An antibody Fv against a Trichinella Pol polyprotein

The target came from the Trichinella retrovirus-related Pol polyprotein from transposon TNT 1-94: MDFKLQVDKLESASNWSRWKRQIQLVLRHHAVLEVATGKKVAPMAPPAGSNAENLKKHEEALKAFEKEDTLAQLILVSSMNDANVELTATSKSSAEIWQKLTAMSY

The starting binder was an antibody Fv: VH: QVQLVQSGAEVKKPGASVKVSCKAFGYTITDHNLHWVRQAPGQGLEWVGWIDPDNGDTRYAQKFQGRVTMTRDTSISTAYMELSRLRSDDTAVYYCARRWFRWLPILLSWGQGTMVTVSS VL: DIQMTQSPSSVSASVGDRVTIACQASQYIYLALNWYQQRPGKAPQLLIYAATILASGVPSRFSGSGSGTDFTLTINSLQPEDFATYYCQQLLGGPGTFGGGTKLEIK

Modelled complex:
Amino acid sequence: MDFKLQVDKLESASNWSRWKRQIQLVLRHHAVLEVATGKKVAPMAPPAGSNAENLKKHEEALKAFEKEDTLAQLILVSSMNDANVELTATSKSSAEIWQKLTAMSY
Amino acid sequence: QVQLVQSGAEVKKPGASVKVSCKAFGYTITDHNLHWVRQAPGQGLEWVGWIDPDNGDTRYAQKFQGRVTMTRDTSISTAYMELSRLRSDDTAVYYCARRWFRWLPILLSWGQGTMVTVSS
Amino acid sequence: DIQMTQSPSSVSASVGDRVTIACQASQYIYLALNWYQQRPGKAPQLLIYAATILASGVPSRFSGSGSGTDFTLTINSLQPEDFATYYCQQLLGGPGTFGGGTKLEIK
Repeated sequence: MDFKLQVDKLESASNWSRWKRQIQLVLRHHAVLEVATGKKVAPMAPPAGSNAENLKKHEEALKAFEKEDTLAQLILVSSMNDANVELTATSKSSAEIWQKLTAMSY
Repeated sequence: QVQLVQSGAEVKKPGASVKVSCKAFGYTITDHNLHWVRQAPGQGLEWVGWIDPDNGDTRYAQKFQGRVTMTRDTSISTAYMELSRLRSDDTAVYYCARRWFRWLPILLSWGQGTMVTVSS
Repeated sequence: DIQMTQSPSSVSASVGDRVTIACQASQYIYLALNWYQQRPGKAPQLLIYAATILASGVPSRFSGSGSGTDFTLTINSLQPEDFATYYCQQLLGGPGTFGGGTKLEIK
């Protein structure tokens, strides 16, 4: 399955609705829409003193989430113009990028 | 504008330790992870590890586990990499590099590099 | 872990030539690939991110293509300042593994 992003770049509020519809389809196709919109969040850290098995399970879950979030972020930044990329560069997750773009565009 | 300025070249004997500094200018150091990447003479780029300067969290490449320590002093916007029990094959230029995005390891800003030479 | 294989390890070309450099991932990485340029004696510089997007200030003669496991960096109309080593980097799994590099030499 070749990955190719064919979405007009987000420029401003003027093309927000069209961009949002298109990018949500791409995010859904790659099973990262819930991560991008914040419905799926990073796994909670285990309690202090957790045994080695639980720490390992958490590490594996966190790595899986990080891969999904990385893909979501790449899809989002690939679909934005340079100005929007710079405005969102300090975001800590794809959900934060999404929130910033939503707030700037309504 | 973002700038990373590293400490000067070091010459060390096998078995010693080296601590390289990376001072950040033009951004808030706690907003972005810093990576350390090294390059042996005539060789490619090798990732050493990263630090999140906000909370001090680190991740190291497996081959450096137990020999590398990454720290920071946010009051002077400076990160450090210390490599212990040096061997001749640790001879390399060591770069610090800032992630462009906090989450994505896209390394936009690089320090000038610090040559560390390990010889008897 | 994800291994990155670059080819060729070196290439000789003349000013004005079109040059292609390949990078292959050991597993599917979608668009999660960067390209860096390192001129002799200098730190690496980001050239392309997300497989195809030019970093700010990078000349349009550079382009990136590919997805999944096979990626290509293309330089159209090679200039003297393009004499450098080029590295790919995957960013999907773990710390971001680099390819072995491709040294571009001018004939």

The site combined a largely nonpolar helical surface, including target L71, L74, V77 and V85, with a loop running from A89 to K92. Heavy-chain residues 100 to 104 lay across helix and loop, while the light chain covered target F3, H30, K67, L71, L74 and S78. Numbering runs sequentially along each chain and follows no antibody scheme. All structures and outcomes here were computed, with no measurements behind them. Each variant was compared with the best design so far, called the template.

The first variant carried heavy-chain H to F at position 32 and F to L at 101, with light-chain G to S at 94. This pushed predicted binding upward, and it became the template. Heavy-chain F32 rested against target A89 and T90, which histidine had only grazed, and the better fit may have helped. Heavy-chain L101 still reached target V85 and A89, while light-chain position 94 made no steady contact.

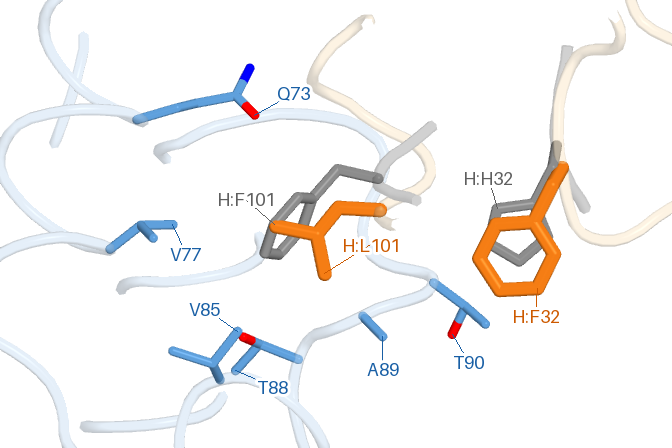
Heavy-chain F to L at 101 and H to F at 32 near target V85, A89 and T90, with old side chains gray, new ones orange and target residues blue. Here and below, any dashes link polar atoms that lie close in one sampled model; a bond that most other predictions lack is treated as absent in the text.

Heavy-chain D to G at position 31 and W to N at 103, with light-chain G to L at 96, were expected to strengthen the complex, and were kept. Heavy-chain N103 traded tryptophan's broad packing for a hydrogen bond to the backbone of target K92, suggesting that a small amide suited this loop. Heavy-chain G31 gave up contact with target T90, and light-chain position 96 stayed off the interface.

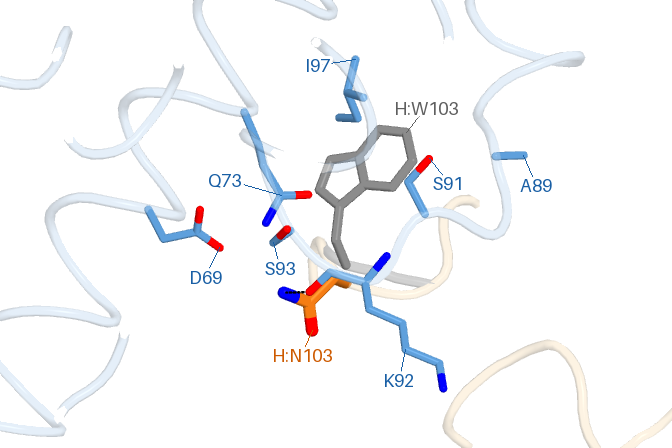
Heavy-chain W to N at 103 beside target Q73, S91 and K92.

Introducing heavy-chain W to L at position 100, with light-chain I to E at 53 and L to S at 91, sharply lowered predicted affinity. Light-chain E53 gained a salt bridge to target K9, but light-chain S91 lost target L74, and heavy-chain L100 lacked tryptophan's hydrogen bond to target E86. The new ion pair apparently could not repay those losses.

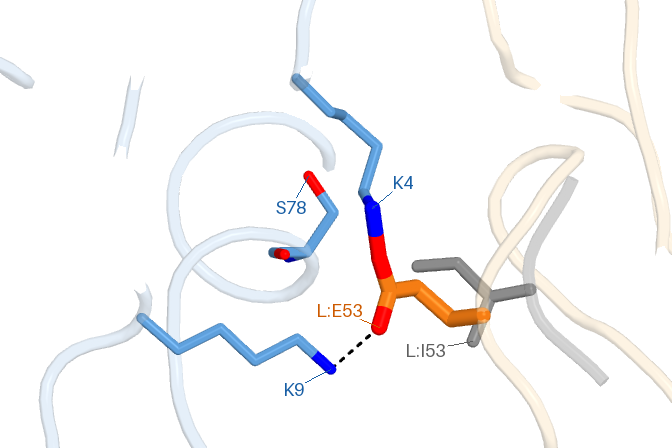
Light-chain I to E at 53 near target K9 and S78.

The binder bearing heavy-chain L to W at position 101 and light-chain Q to W at 27, A to M at 32 and L to Q at 92 was predicted to engage far less tightly than the template. The replaced leucines had touched target V77, V85, A89, K67 and T70. No reliable bound structure emerged, so contacts could not explain the loss.

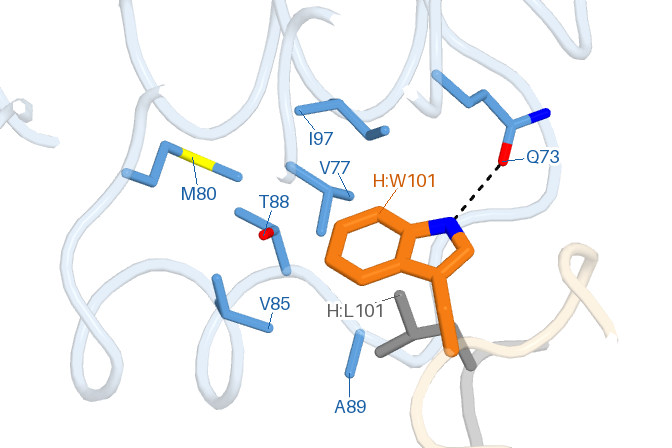
Heavy-chain L to W at 101 with target V77, V85 and A89.

Per the model, heavy-chain W to L at position 100 and P to G at 105, with light-chain L to F at 31, probably did not alter affinity, and the template stood. Light-chain F31 reached target I75 as well as L74, perhaps offsetting the heavy chain's loss of target V85 and E86. Heavy-chain position 105 made no steady contact in either form.

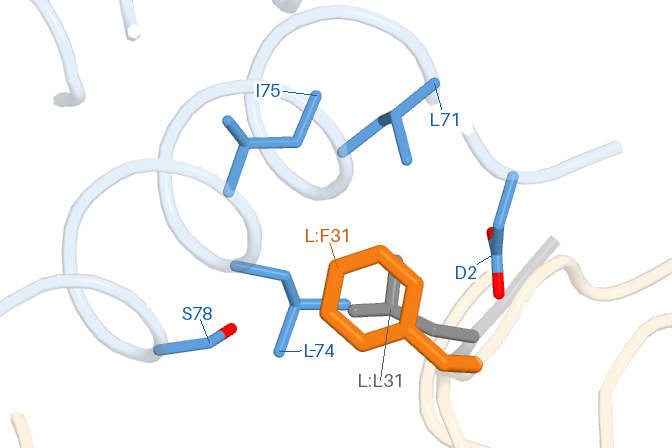
Light-chain L to F at 31 beside target L74 and I75.

The light chain was altered by L to M at position 91, L to W at 92 and S to W at 94. Its predicted grip stayed about as it was, and none was kept. Light-chain W92 spread onto target L71 and L74 and made a backbone hydrogen bond to target K67. In apparent compensation, light-chain M91 only brushed the helix, and heavy-chain R59 lost its salt bridge to target E66.

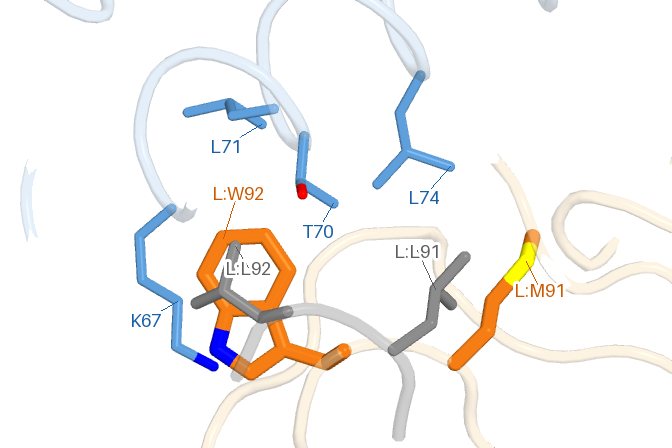
Light-chain L to W at 92 and L to M at 91 along target K67, T70, L71 and L74.

Heavy-chain N to L at position 103 and L to V at 104, with light-chain L to M at 91, pushed predicted binding steeply downward. The latter two substitutions preserved their contacts. Heavy-chain L103 touched more of the target, but its side chain could not hydrogen-bond to the backbone of target K92, a plausible part of the cost.

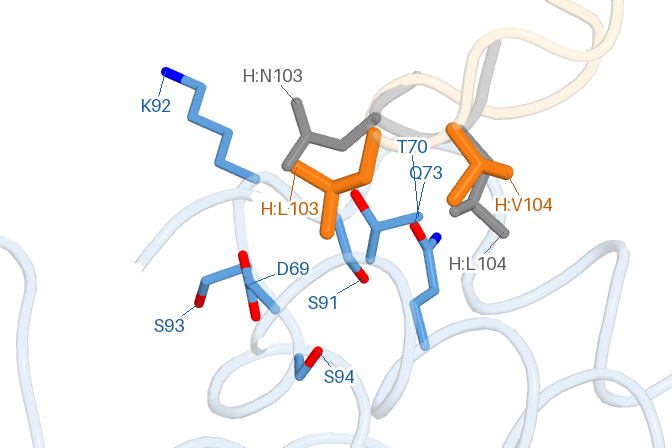
Heavy-chain N to L at 103 and L to V at 104 near target T70, Q73 and K92.

Heavy-chain L to I at position 101, with light-chain L to W at 91 and L to I at 92, was expected to weaken the complex greatly. Heavy-chain I101 kept the same partners, while light-chain I92 lost target K67. Light-chain W91 lay against target T70 and L74, and heavy-chain L104 lost both, as though the large ring had displaced it.

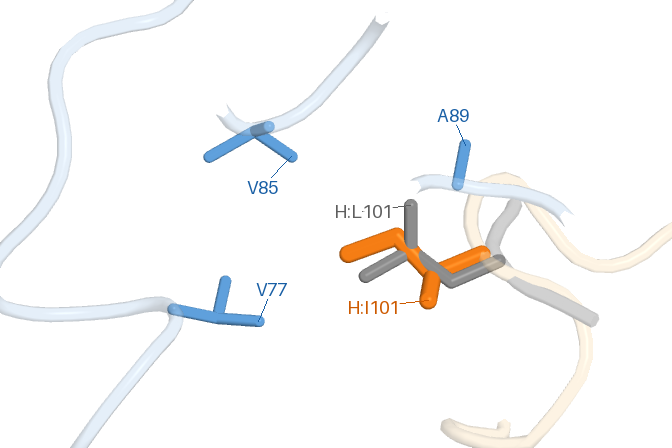
Heavy-chain L to I at 101 among target V77, V85 and A89.

Introducing heavy-chain D to E at position 54, with light-chain Y to D at 30, L to I at 31 and G to D at 93, raised predicted affinity and gave a new template. Heavy-chain E54, one methylene longer than aspartate, formed a salt bridge with target K92, and light-chain D93 paired with target K63 and K67. Light-chain D30 gained a hydrogen bond to target H30, while light-chain I31 touched target F3 and L71 instead of L74. Matching carboxylates to lysines probably helped, though no substitution was tested alone.

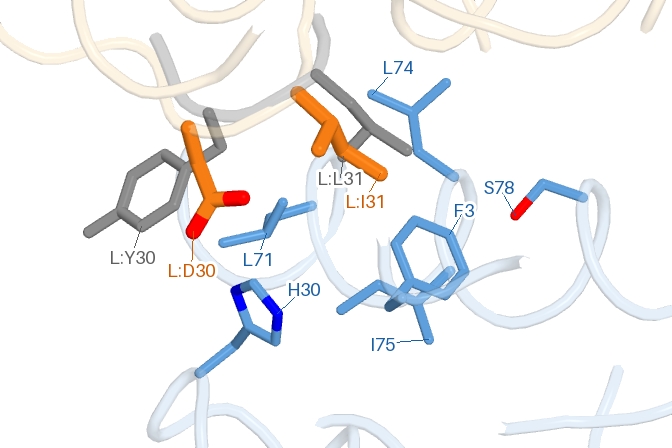
Light-chain L to I at 31 and Y to D at 30 near target F3, H30 and L71.

The binder bearing heavy-chain R to E at position 102 and N to E at 103, with light-chain L to W at 92, was modelled as engaging far less tightly than the template. Heavy-chain E102 turned a like-charge approach to target K92 into a salt bridge. However, heavy-chain E103 lost the hydrogen bond to that lysine's backbone, and links to target K63 and E66 disappeared, which may have outweighed the charge match.

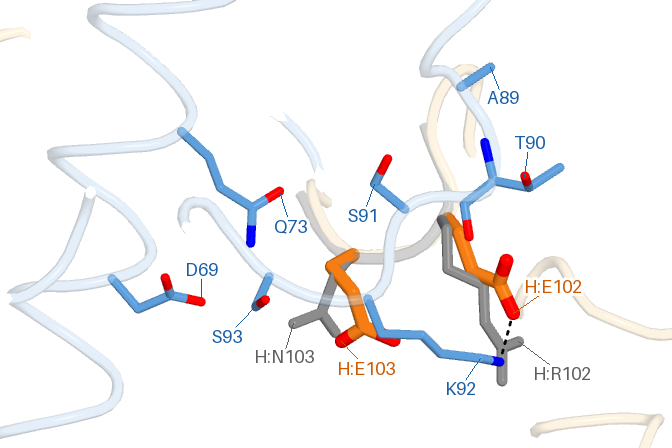
Heavy-chain R to E at 102 and N to E at 103 beside target A89, T90 and K92.

Per the model, heavy-chain L to G at position 101, with light-chain I to F at 31 and I to T at 53, probably lowered affinity. Light-chain F31 touched more of the helix, and light-chain T53 retained target S78. Glycine, however, had no side chain to set against target V77, V85 and A89, a likely penalty.

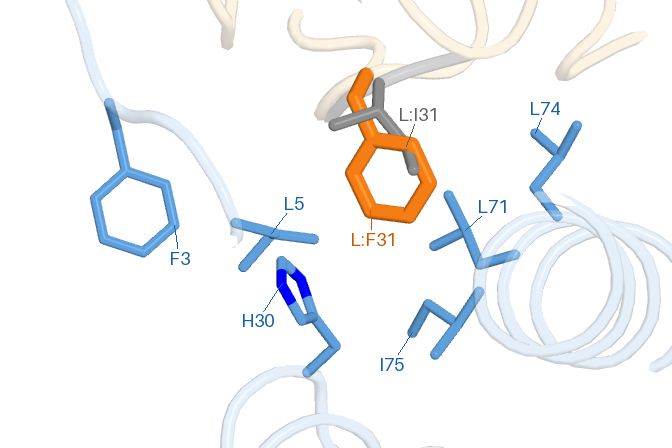
Light-chain I to F at 31 near target H30, L71, L74 and I75.

The binder was altered by heavy-chain W to I at position 100, with light-chain I to F at 31 and L to K at 91. Its predicted grip was greatly loosened. Although light-chain F31 added contacts, heavy-chain I100 lost target V77 and scarcely reached V85. Light-chain K91 still met target L74, but a charge beside that nonpolar residue was probably costly.

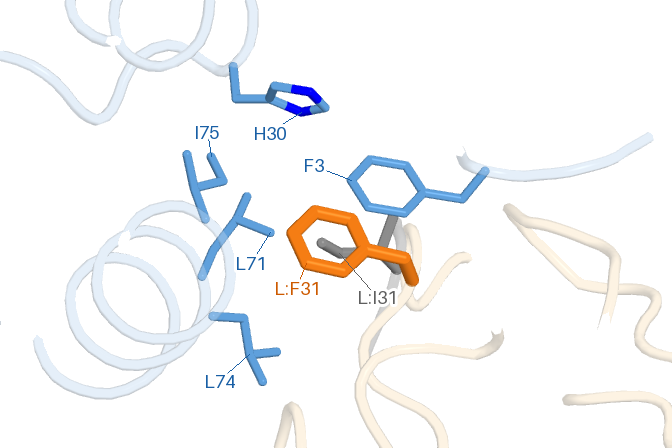
Light-chain I to F at 31 with target F3, L71, L74 and I75.

Heavy-chain W to V at position 100 and L to W at 101, with light-chain I to M at 31, pushed predicted binding downward. Heavy-chain W101 kept leucine's partners, and light-chain M31 added target L74 and I75. Neither seemed to make up for the small heavy-chain V100 losing target V77 and V85.

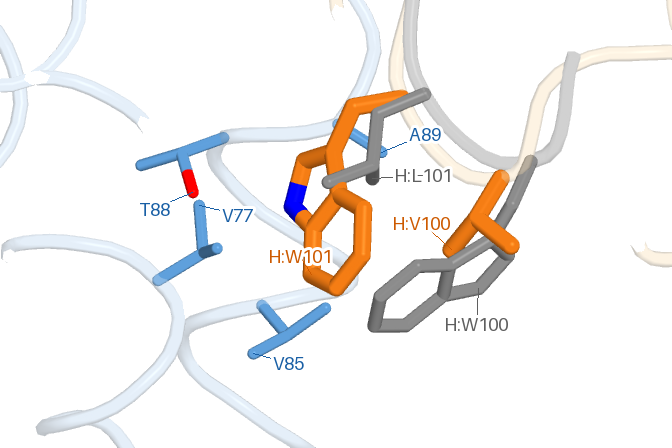
Heavy-chain L to W at 101 and W to V at 100 near target V77, V85 and A89.

Heavy-chain R to Y at position 102, with light-chain I to F at 31 and A to H at 50, was expected to weaken the complex. Heavy-chain Y102 preserved arginine's loop contacts, light-chain H50 gained a hydrogen bond to target S78, and light-chain F31 exchanged target F3 for wider helix coverage. These contacts did not readily explain the decline.

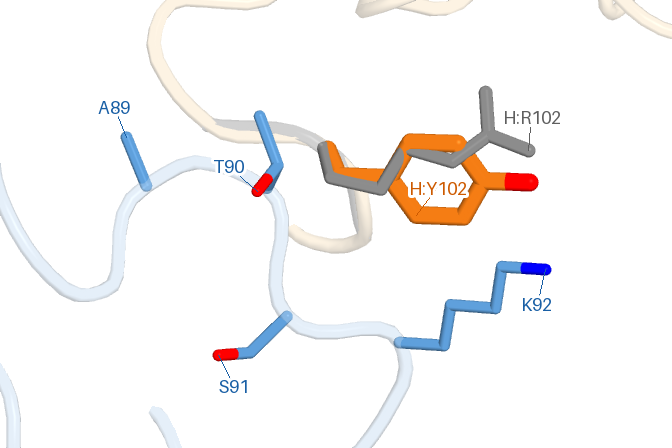
Heavy-chain R to Y at 102 along target A89 to K92.

Introducing heavy-chain R to V at position 102 and L to S at 104, with light-chain A to L at 50, greatly lowered predicted affinity. Heavy-chain V102 kept the backbone hydrogen bond to target A89 but lost target S91 and K92. The small, polar heavy-chain S104 gave up packing against target T70, Q73 and L74, and light-chain L50 apparently could not compensate by covering that leucine.

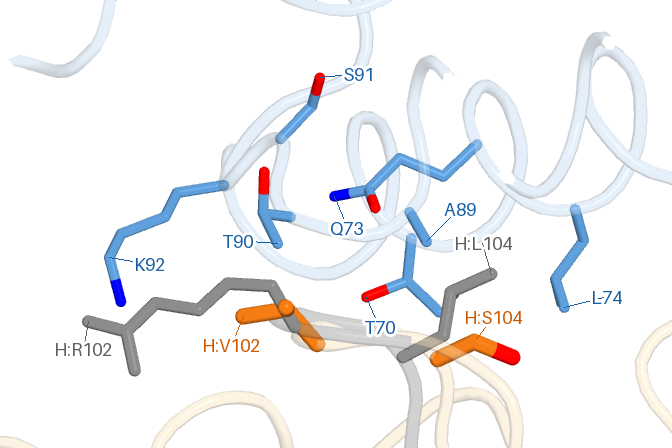
Heavy-chain R to V at 102 and L to S at 104 near target Q73, L74, A89 and K92.

The binder bearing heavy-chain R to N at position 59, L to V at 101 and R to W at 102, with light-chain L to S at 92, was predicted to engage less tightly than the template. Heavy-chain N59 lost the salt bridge to target E66, heavy-chain V101 fell short of target V77 and V85, and light-chain S92 only skimmed target K67. Any of these shortened side chains could have contributed.

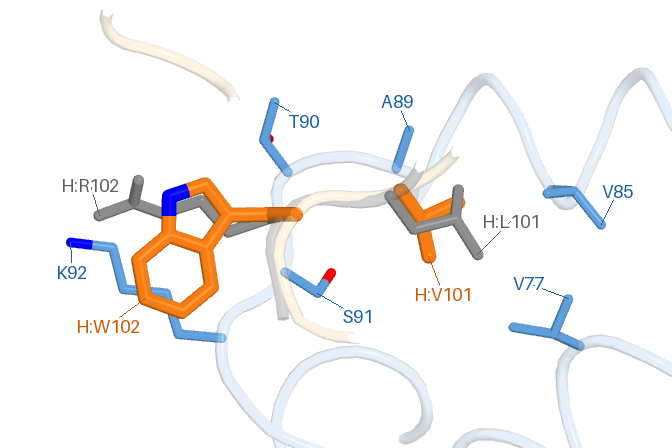
Heavy-chain R to W at 102 and L to V at 101 near target V77, V85, A89 and K92.

Per the model, heavy-chain L to A at position 104 and I to F at 106, with light-chain L to H at 91, lowered affinity severely. Heavy-chain A104 surrendered nearly all contact with target T70, Q73 and L74, while heavy-chain F106 remained marginal. Light-chain H91 set a more polar group against target L74. Poorer nonpolar cover of the helix was a likely cause.

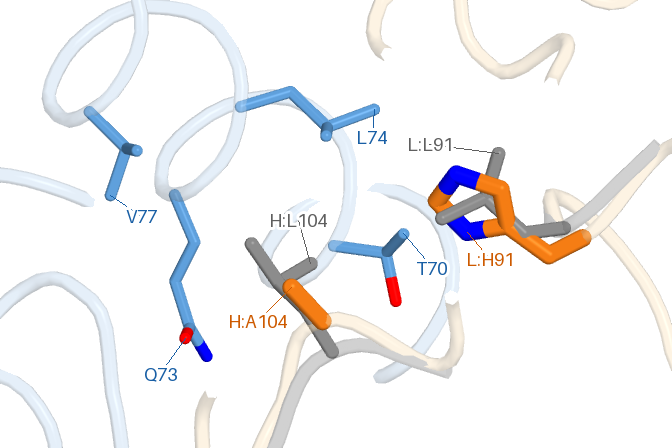
Heavy-chain L to A at 104 and light-chain L to H at 91 beside target T70, Q73 and L74.

The best design was the ninth variant, which included the substitutions of the first two and was predicted to bind far better than the start: VH: QVQLVQSGAEVKKPGASVKVSCKAFGYTITGFNLHWVRQAPGQGLEWVGWIDPENGDTRYAQKFQGRVTMTRDTSISTAYMELSRLRSDDTAVYYCARRWLRNLPILLSWGQGTMVTVSS VL: DIQMTQSPSSVSASVGDRVTIACQASQYIDIALNWYQQRPGKAPQLLIYAATILASGVPSRFSGSGSGTDFTLTINSLQPEDFATYYCQQLLDSPLTFGGGTKLEIK

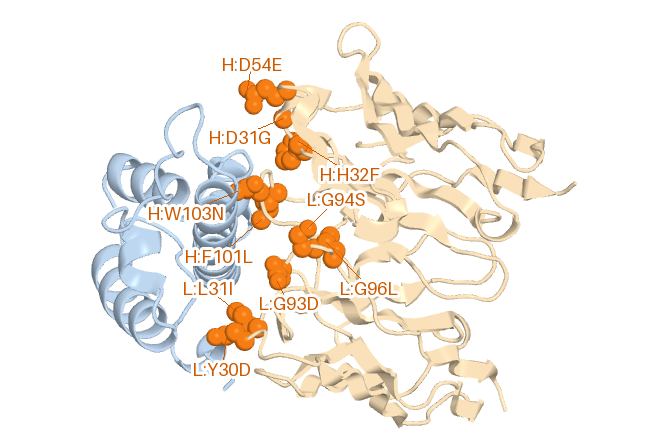
The final complex, with the target pale blue, the binder pale orange and side chains that differ from the start as orange spheres.

The predictions favored a nonpolar center: heavy-chain W100 and L101 over target V77 and V85, heavy-chain L104 against target T70, Q73 and L74, light-chain L91 on target L74, and light-chain I31 on target F3 and L71. Around it they favored complementary charges, with heavy-chain E54 facing target K92, heavy-chain R59 facing target E66, and light-chain D93 facing target K63 and K67. Hydrogen bonds completed the confidently modelled interface, joining heavy-chain R102 and N103 to the target's loop backbone and light-chain D30 to target H30.

Because substitutions always came in groups, the things to avoid were patterns rather than isolated effects. Predicted binding fell in every variant that shortened heavy-chain L101 or L104, replaced heavy-chain R102 or N103, or put a polar, charged or aromatic residue at light-chain position 91. Smaller residues at heavy-chain position 100, and F or M at light-chain position 31, never accompanied a gain. Overall, the predictions favored adding polar partners at the rim while preserving the nonpolar center.